The target was a DUF3997 domain-containing protein from Treponema denticola, or possibly one domain of it. Its site consisted mostly of loops, along with a short helix and a stretch of strand, and mixed aromatic side chains with charged ones. The binder was a nanobody of 115 residues.

Target sequence: MSDYLNVSDIPPEVLMYQYDDNFIVAKQKPRRYKEFNYTYNEGYKYSKGLDSEYYWIIKKKEKKNFGPLEYSQFIRLCDEFYVPENLRLN

Starting nanobody: QVQLQESGGGLVQAGGSLRLSCAVSGIIVSIHYMYWYRQAPGKQRELVAIININGQTNYADSAKGRFTISRDNTKNTVYLQMDNLKPEDTAVYYCNAFKGLAEYWGQGTQVTVSS

In silico complex, binder last:
Amino acid sequence: MSDYLNVSDIPPEVLMYQYDDNFIVAKQKPRRYKEFNYTYNEGYKYSKGLDSEYYWIIKKKEKKNFGPLEYSQFIRLCDEFYVPENLRLN
Amino acid sequence: QVQLQESGGGLVQAGGSLRLSCAVSGIIVSIHYMYWYRQAPGKQRELVAIININGQTNYADSAKGRFTISRDNTKNTVYLQMDNLKPEDTAVYYCNAFKGLAEYWGQGTQVTVSS
């Protein structure tokens, strides 16, 4: 059984993702459920609310994930972690 | 191949209980979001319950306090325990999950609650 984190460890809805041997990066929009009478966020801090898109970085070998991130935070962490340009989801 | 197969539905009197099972292959239930939905005749499919990768559970307002979603990691199976059933719970119940961007549904299991 794999010890790696994978895209399923990112809360839905994952809109797109890219990966290589070291990283998974993803764009995610929190789902809303009309059936709930409360805000469904699973304890995550969605800084721009649930109607915005967010970014996630998984460092596969370190088994760490980072998110939900605003775009500027995502780019800064990509720079810090040396995430290849071709993974940065545009 | 991802497969989701529901079972445990049936006819039950109001106030009774049923336990639905969703046998899963191709997805490890302990590390995926798993969902129960239902669809009553003439209505849109509605969410009933969620269990996330950390084991946290969340319920639709109509199910809260009466239904419990759980999983058995050794059997790779998700359950929906339904207590104090009401005629308005009559529906086809579906389990649902994602693998990557792809969404998967079971065939559904009928629950009929008579008064």

Nothing here was measured: every structure and every outcome is a computed prediction. Residues are numbered sequentially along each chain, without an antibody numbering scheme.

At the start, the nanobody's CDR1 lay against the target's Ser8, Pro11, Pro12 and Glu42. CDR2 and the nearby framework met the target's loop from Tyr33 to Tyr40, while CDR3 reached its Val14, Tyr17 and Arg31. Each round made replacements in the best binder so far, called the reference, and was judged against it.

Round 1 changed tyrosine 33 to asparagine, in CDR1, and the binder's predicted hold on the target was much weaker. The tyrosine had rested against the target's Pro11 and Pro12 and hydrogen-bonded to its Glu42. The variant could not be placed reliably, perhaps because asparagine is too short to span those residues.

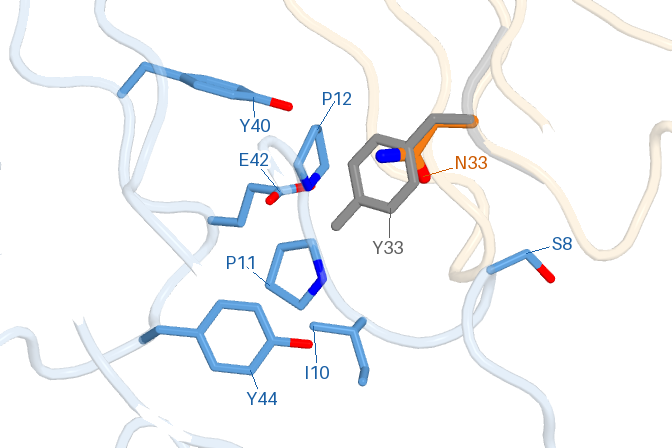
Tyrosine 33 to asparagine, laid onto the reference pose near the target's Pro11, Pro12 and Glu42, with the old side chain gray, the new one orange and target residues blue. Dashes in these pictures mark polar contacts in a single prediction; a bond that most other predictions lack is treated as absent in the text.

Round 2, isoleucine 50 to glutamate in CDR2, gave a far weaker predicted binder than the reference. The isoleucine had nestled among the target's Tyr33, Phe36 and Tyr40. No dependable pose emerged, and burying a charge among those aromatic rings was probably costly.

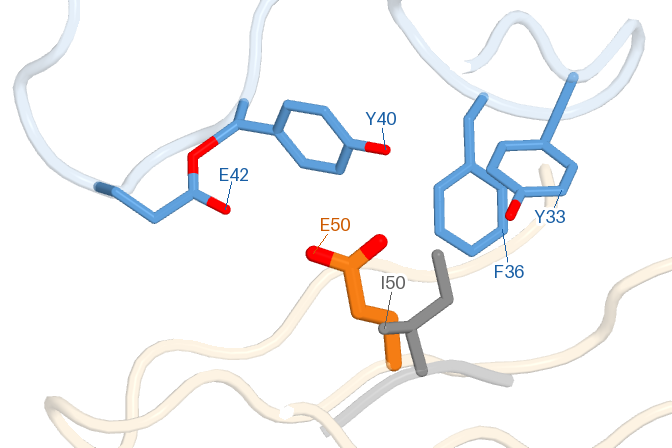
Isoleucine 50 to glutamate, beside the target's Tyr33, Phe36 and Tyr40.

Round 3 combined tyrosine 33 to tryptophan, asparagine 58 to lysine and phenylalanine 98 to proline, and there was reason to expect weaker binding. Besides the binder's Tyr33, this disturbed Asn58 in CDR2, which had hydrogen-bonded to the target's Tyr38, and Phe98 in CDR3, which had leaned on the target's Arg31. The pose was uncertain, and no single replacement could be blamed.

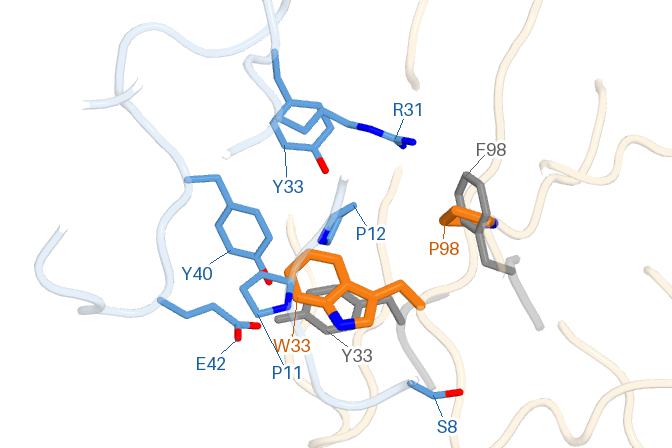
Tyrosine 33 to tryptophan and phenylalanine 98 to proline, with the target's Pro12, Arg31 and Glu42.

Round 4 took tyrosine 35 to phenylalanine, in CDR1, which was highly detrimental to predicted binding. The tyrosine had only grazed the target's Pro12, Arg31 and Tyr33, yet removing its hydroxyl left no trustworthy pose. Such light contacts did not explain so large a loss.

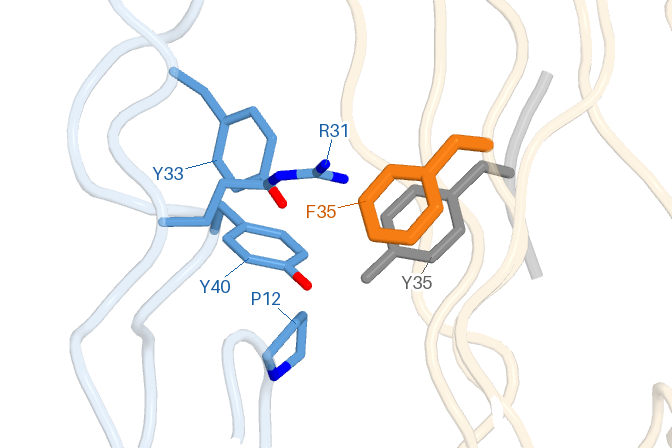
Tyrosine 35 to phenylalanine, near the target's Pro12, Arg31 and Tyr33.

In round 5, isoleucine 28 to threonine, tyrosine 35 to arginine and tyrosine 59 to arginine made the modelled binding far worse. The binder's Ile28 had touched the target's Met1, and its Tyr59 had brushed the target's Phe36 and Tyr38. An arginine at 35 might have repelled the target's Arg31, but with no reliable pose and three replacements, the cause stayed open.

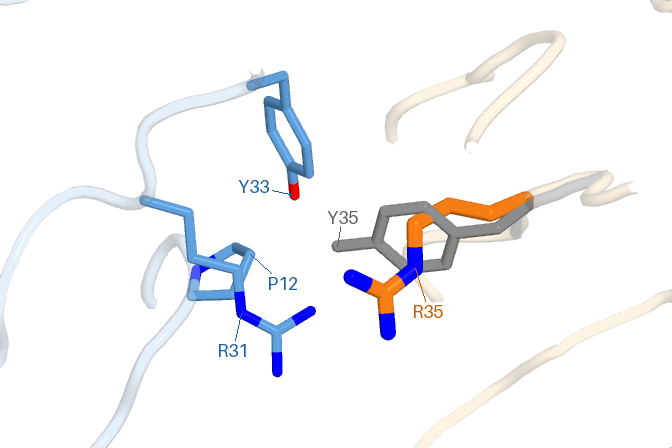
Tyrosine 35 to arginine, laid onto the reference pose by the target's Pro12, Arg31 and Tyr33.

Following tyrosine 33 to arginine in round 6, the complex was predicted to be more stable, and this variant became the reference. The arginine kept the contacts with the target's Pro11 and Pro12, turned the hydrogen bond to Glu42 into a salt bridge, and bonded to the backbone of Ser8 and Ile10. Its long stem and positive, hydrogen-donating tip seemed well matched to prolines flanked by acceptors. Nearby, the binder's Asn52 moved its hydrogen bond from the target's Glu42 to Tyr40.

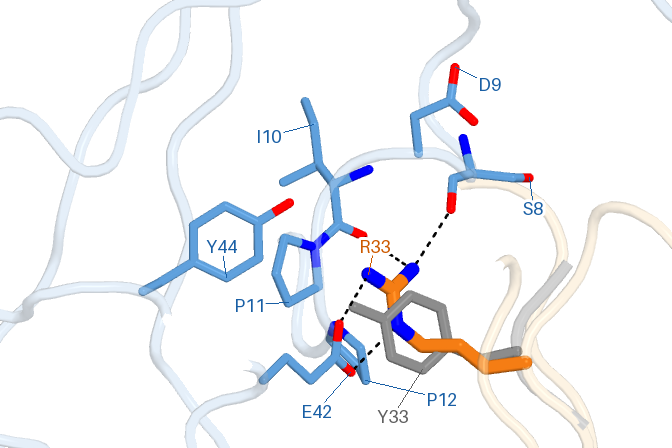
Tyrosine 33 to arginine, among the target's Ser8, Ile10, Pro11, Pro12 and Glu42.

Round 7 paired isoleucine 28 to threonine with isoleucine 31 to leucine, both in CDR1, and the computed hold was stronger. Position 28 had no lasting target contact before or after, while Leu31 gained a backbone hydrogen bond to the target's Ser8. Because that bond used the main chain, the loop may simply have settled better. Neither replacement could be credited alone, and both were carried forward.

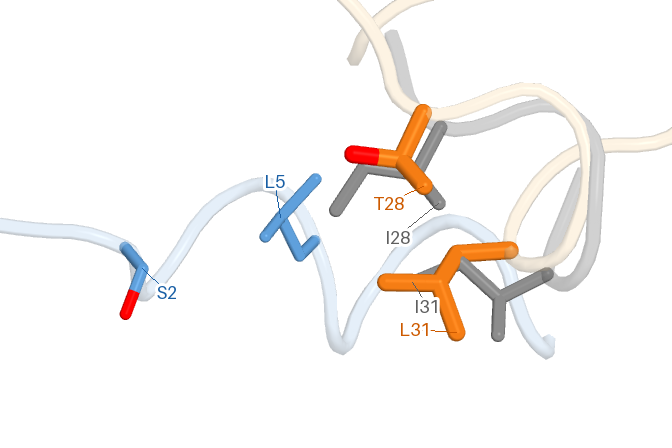
Isoleucine 31 to leucine and isoleucine 28 to threonine, with the target's Ser2 and Leu5.

Round 8, phenylalanine 98 to glutamate, produced a much weaker predicted binder. The ring had lain against the target's Pro12 and Arg31. The glutamate formed a salt bridge with Arg31, to which the binder's Tyr35 also gained a hydrogen bond, but the Pro12 contact went. The binder's Glu103 lost its own bridge to Arg31, and its Arg33 lost a bond to the target's Asp9 backbone. In this setting, the new charge pair apparently did not repay those losses.

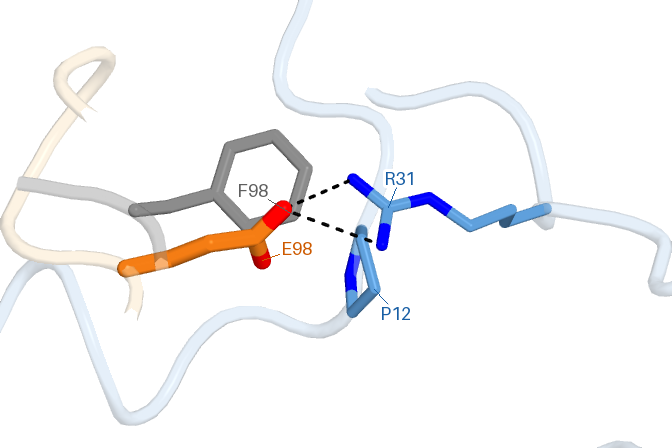
Phenylalanine 98 to glutamate, next to the target's Pro12 and Arg31.

Round 9 brought together tyrosine 35 to lysine, glycine 100 to glutamine and leucine 101 to isoleucine, with much weaker binding to be expected. In CDR3, Gly100 had skimmed the target's Val7 and Tyr17, and Leu101 had sat against its Val14, Met16 and Tyr17. The variant found no convincing pose, and the effects of these two replacements could not be separated from that of losing the binder's Tyr35.

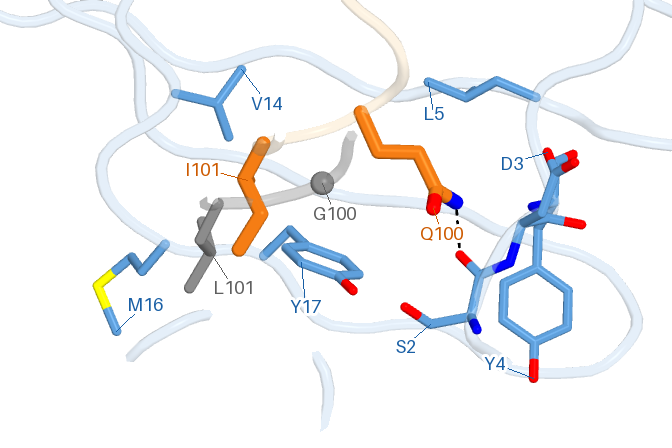
Glycine 100 to glutamine and leucine 101 to isoleucine, near the target's Val14, Met16 and Tyr17.

Round 10 tried glycine 100 to glutamate alone, which was strongly detrimental to modelled binding. Its placement on the target was unreliable. Glycine takes up little room and permits unusual backbone angles, and either property may have mattered beside the target's Val7 and Tyr17.

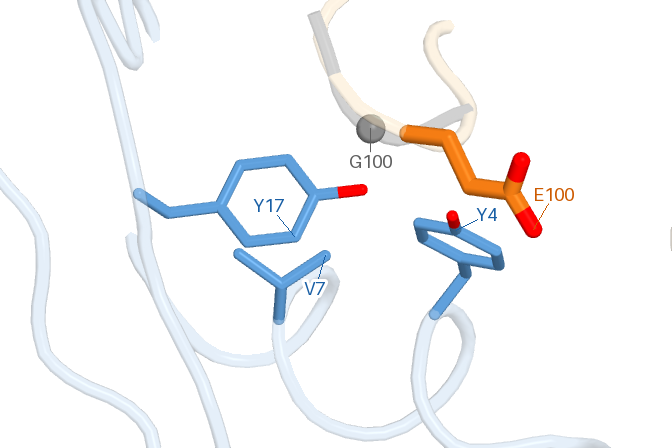
Glycine 100 to glutamate, laid onto the reference pose near the target's Tyr4, Val7 and Tyr17.

In round 11, asparagine 54 to glycine in CDR2 left predicted binding about the same. Neither residue made a persistent target contact, which probably explained the tolerance. The binder's Asn52 and Asp61 picked up hydrogen bonds to the target's Glu42 and Asn37 backbone, respectively, but the reference stayed.

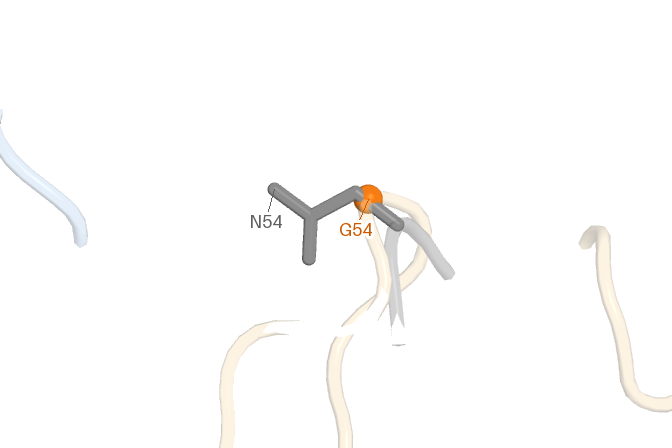
Asparagine 54 to glycine, with no target residue close enough to be drawn.

Following glycine 100 to valine in round 12, the computed complex was less stable. The valine made only glancing contact with the target's Asp9, Ile10 and Val14. The binder's Tyr35 and Ile53 gained contacts with the target's Tyr33 and Asp9, respectively, but its Arg33 lost the bond to the Asp9 backbone. With glutamate and valine both unfavorable, the trouble seemed to go beyond charge, to having a side chain here.

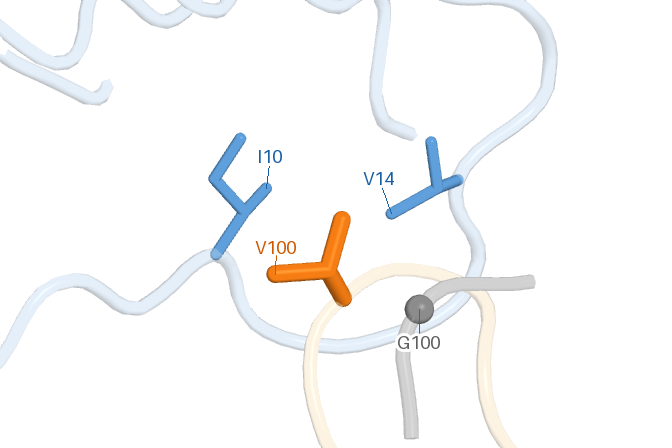
Glycine 100 to valine, with the old binder laid onto the new pose beside the target's Ile10 and Val14.

Round 13 made arginine 33 to phenylalanine and leucine 101 to methionine, and the predicted hold was far weaker, without a credible pose. Phenylalanine could supply neither the salt bridge to the target's Glu42 nor the arginine's hydrogen bonds to the target backbone. That was a plausible cause, though methionine may also have fitted the target's Val14, Met16 and Tyr17 less well than leucine.

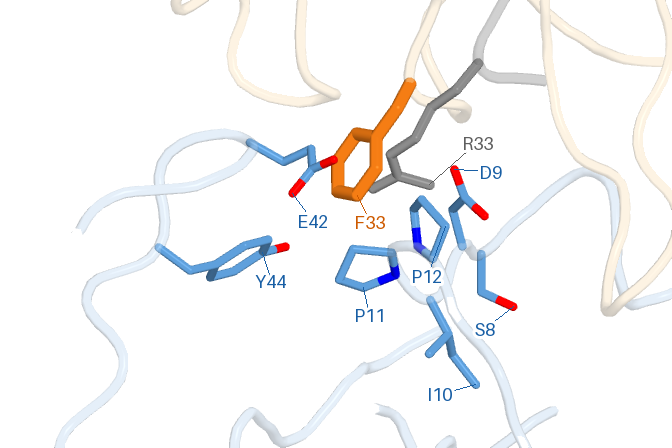
Arginine 33 to phenylalanine, among the target's Ser8, Asp9, Pro11, Pro12 and Glu42.

Round 14 combined isoleucine 53 to threonine, asparagine 58 to phenylalanine and phenylalanine 98 to glutamate, giving a stronger predicted binder and a new reference. In CDR2, Ile53 had hardly reached the target's Ser8 and Asp9, whereas threonine rested on Ser8 and hydrogen-bonded to Asp9. Phe58 gave up the asparagine's bond to the target's Tyr38 but lay against Phe36, Tyr40 and Glu42, while the backbone of the binder's Tyr59 bonded to Tyr38 instead.

Glu98 again paired with the target's Arg31, displacing the binder's Glu103. Since it had been so unfavorable alone, the gain probably came from one or both CDR2 replacements, or from the combination.

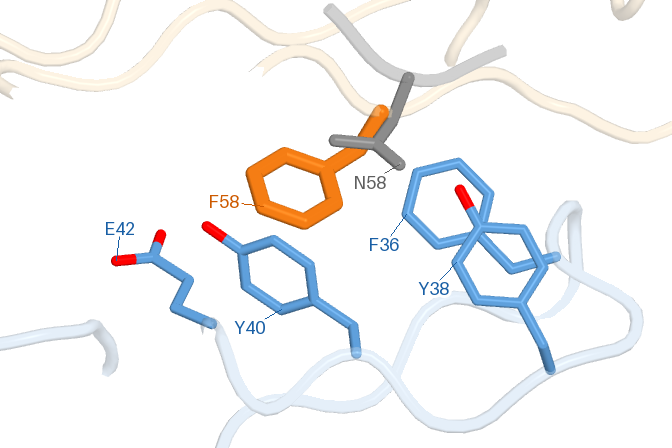
Asparagine 58 to phenylalanine, beside the target's Phe36, Tyr38, Tyr40 and Glu42.

Round 15 changed arginine 33 to glutamate and threonine 53 to arginine, and binding was expected to be much weaker. The first put a negative charge where the target's Glu42 had met a positive one, and the second put a bulky side chain where threonine had fitted against Ser8 and Asp9. Either might have accounted for the lack of a dependable pose.

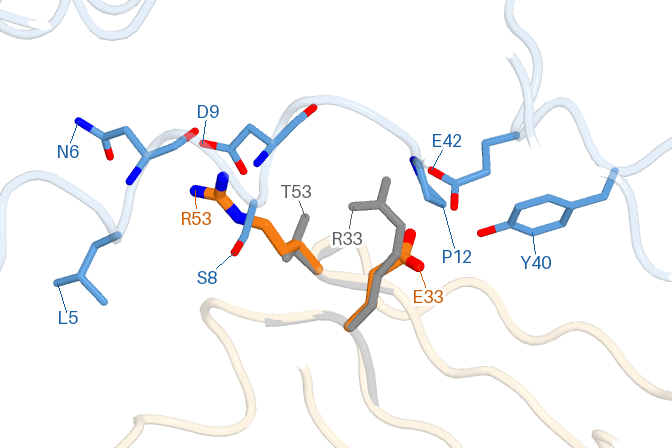
Arginine 33 to glutamate and threonine 53 to arginine, laid onto the reference pose near the target's Ser8, Asp9 and Glu42.

Round 16, arginine 33 to asparagine, was severely detrimental to predicted binding, and the pose was again uncertain. As in round 1, a short, neutral side chain seemed unable to cover the target's prolines and reach its Glu42.

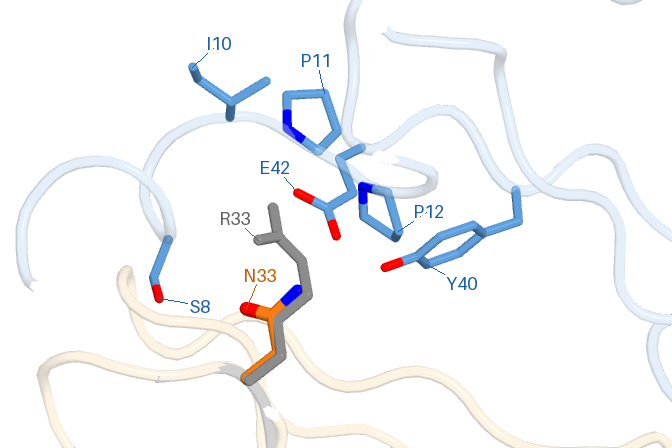
Arginine 33 to asparagine, laid onto the reference pose by the target's Pro11, Pro12 and Glu42.

In round 17, histidine 32 to threonine in CDR1 improved the modelled binding and was kept. The histidine had hydrogen-bonded to the target's Ser8, which threonine only brushed, and the binder's Tyr35 lost its bond to the target's Arg31. However, the binder's Leu31 now lay against the target's Tyr4. The smaller neighbor may have let the loop shift, though the contacts explained the gain only in part.

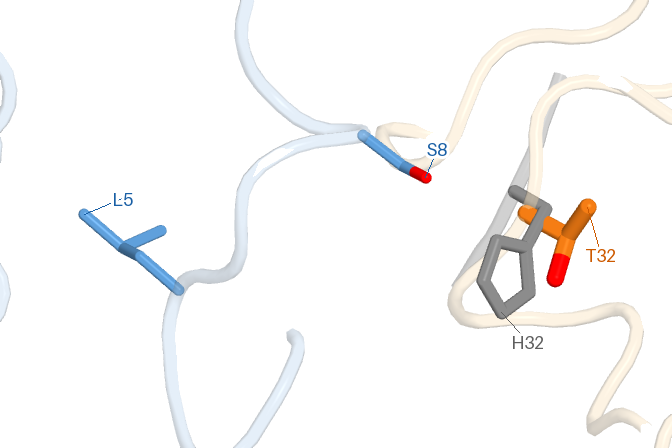
Histidine 32 to threonine, near the target's Leu5 and Ser8.

That variant was the best overall, with a confidently modelled interface and far better predicted binding than the start. It carried Thr28, Leu31, Thr32, Arg33, Thr53, Phe58 and Glu98.

Final nanobody: QVQLQESGGGLVQAGGSLRLSCAVSGITVSLTRMYWYRQAPGKQRELVAIINTNGQTFYADSAKGRFTISRDNTKNTVYLQMDNLKPEDTAVYYCNAEKGLAEYWGQGTQVTVSS

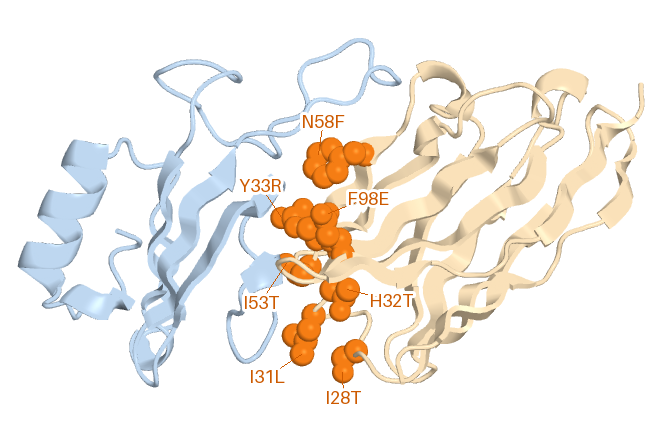
The whole final complex, with the target pale blue, the binder pale orange and the side chains that differ from the start as orange spheres.

For this target, the predictions favored a long, hydrogen-donating side chain at binder position 33, best of all arginine, lying over the target's Pro12 and linking its Glu42 to the backbone of Ser8 and Ile10. They favored nonpolar residues against the target's aromatic loop, where the binder's Leu47 and Ile50 met Tyr33 and Phe36, and Phe58 met Phe36 and Tyr40. In the best design, small threonines at 32 and 53 faced the target's short helix, Leu31 met its Tyr4, and Leu101 met its Val14 and Tyr17. The binder's Leu47 and Asp61 also made backbone hydrogen bonds with the target's Glu35, although those framework positions were never varied.

The predictions argued against asparagine at binder position 33, against glutamate at 50, and against replacing Tyr35 or Gly100, however light their contacts looked. Glutamate at 98, despite its salt bridge to the target's Arg31, was part of a favored design only when it arrived with Thr53 and Phe58.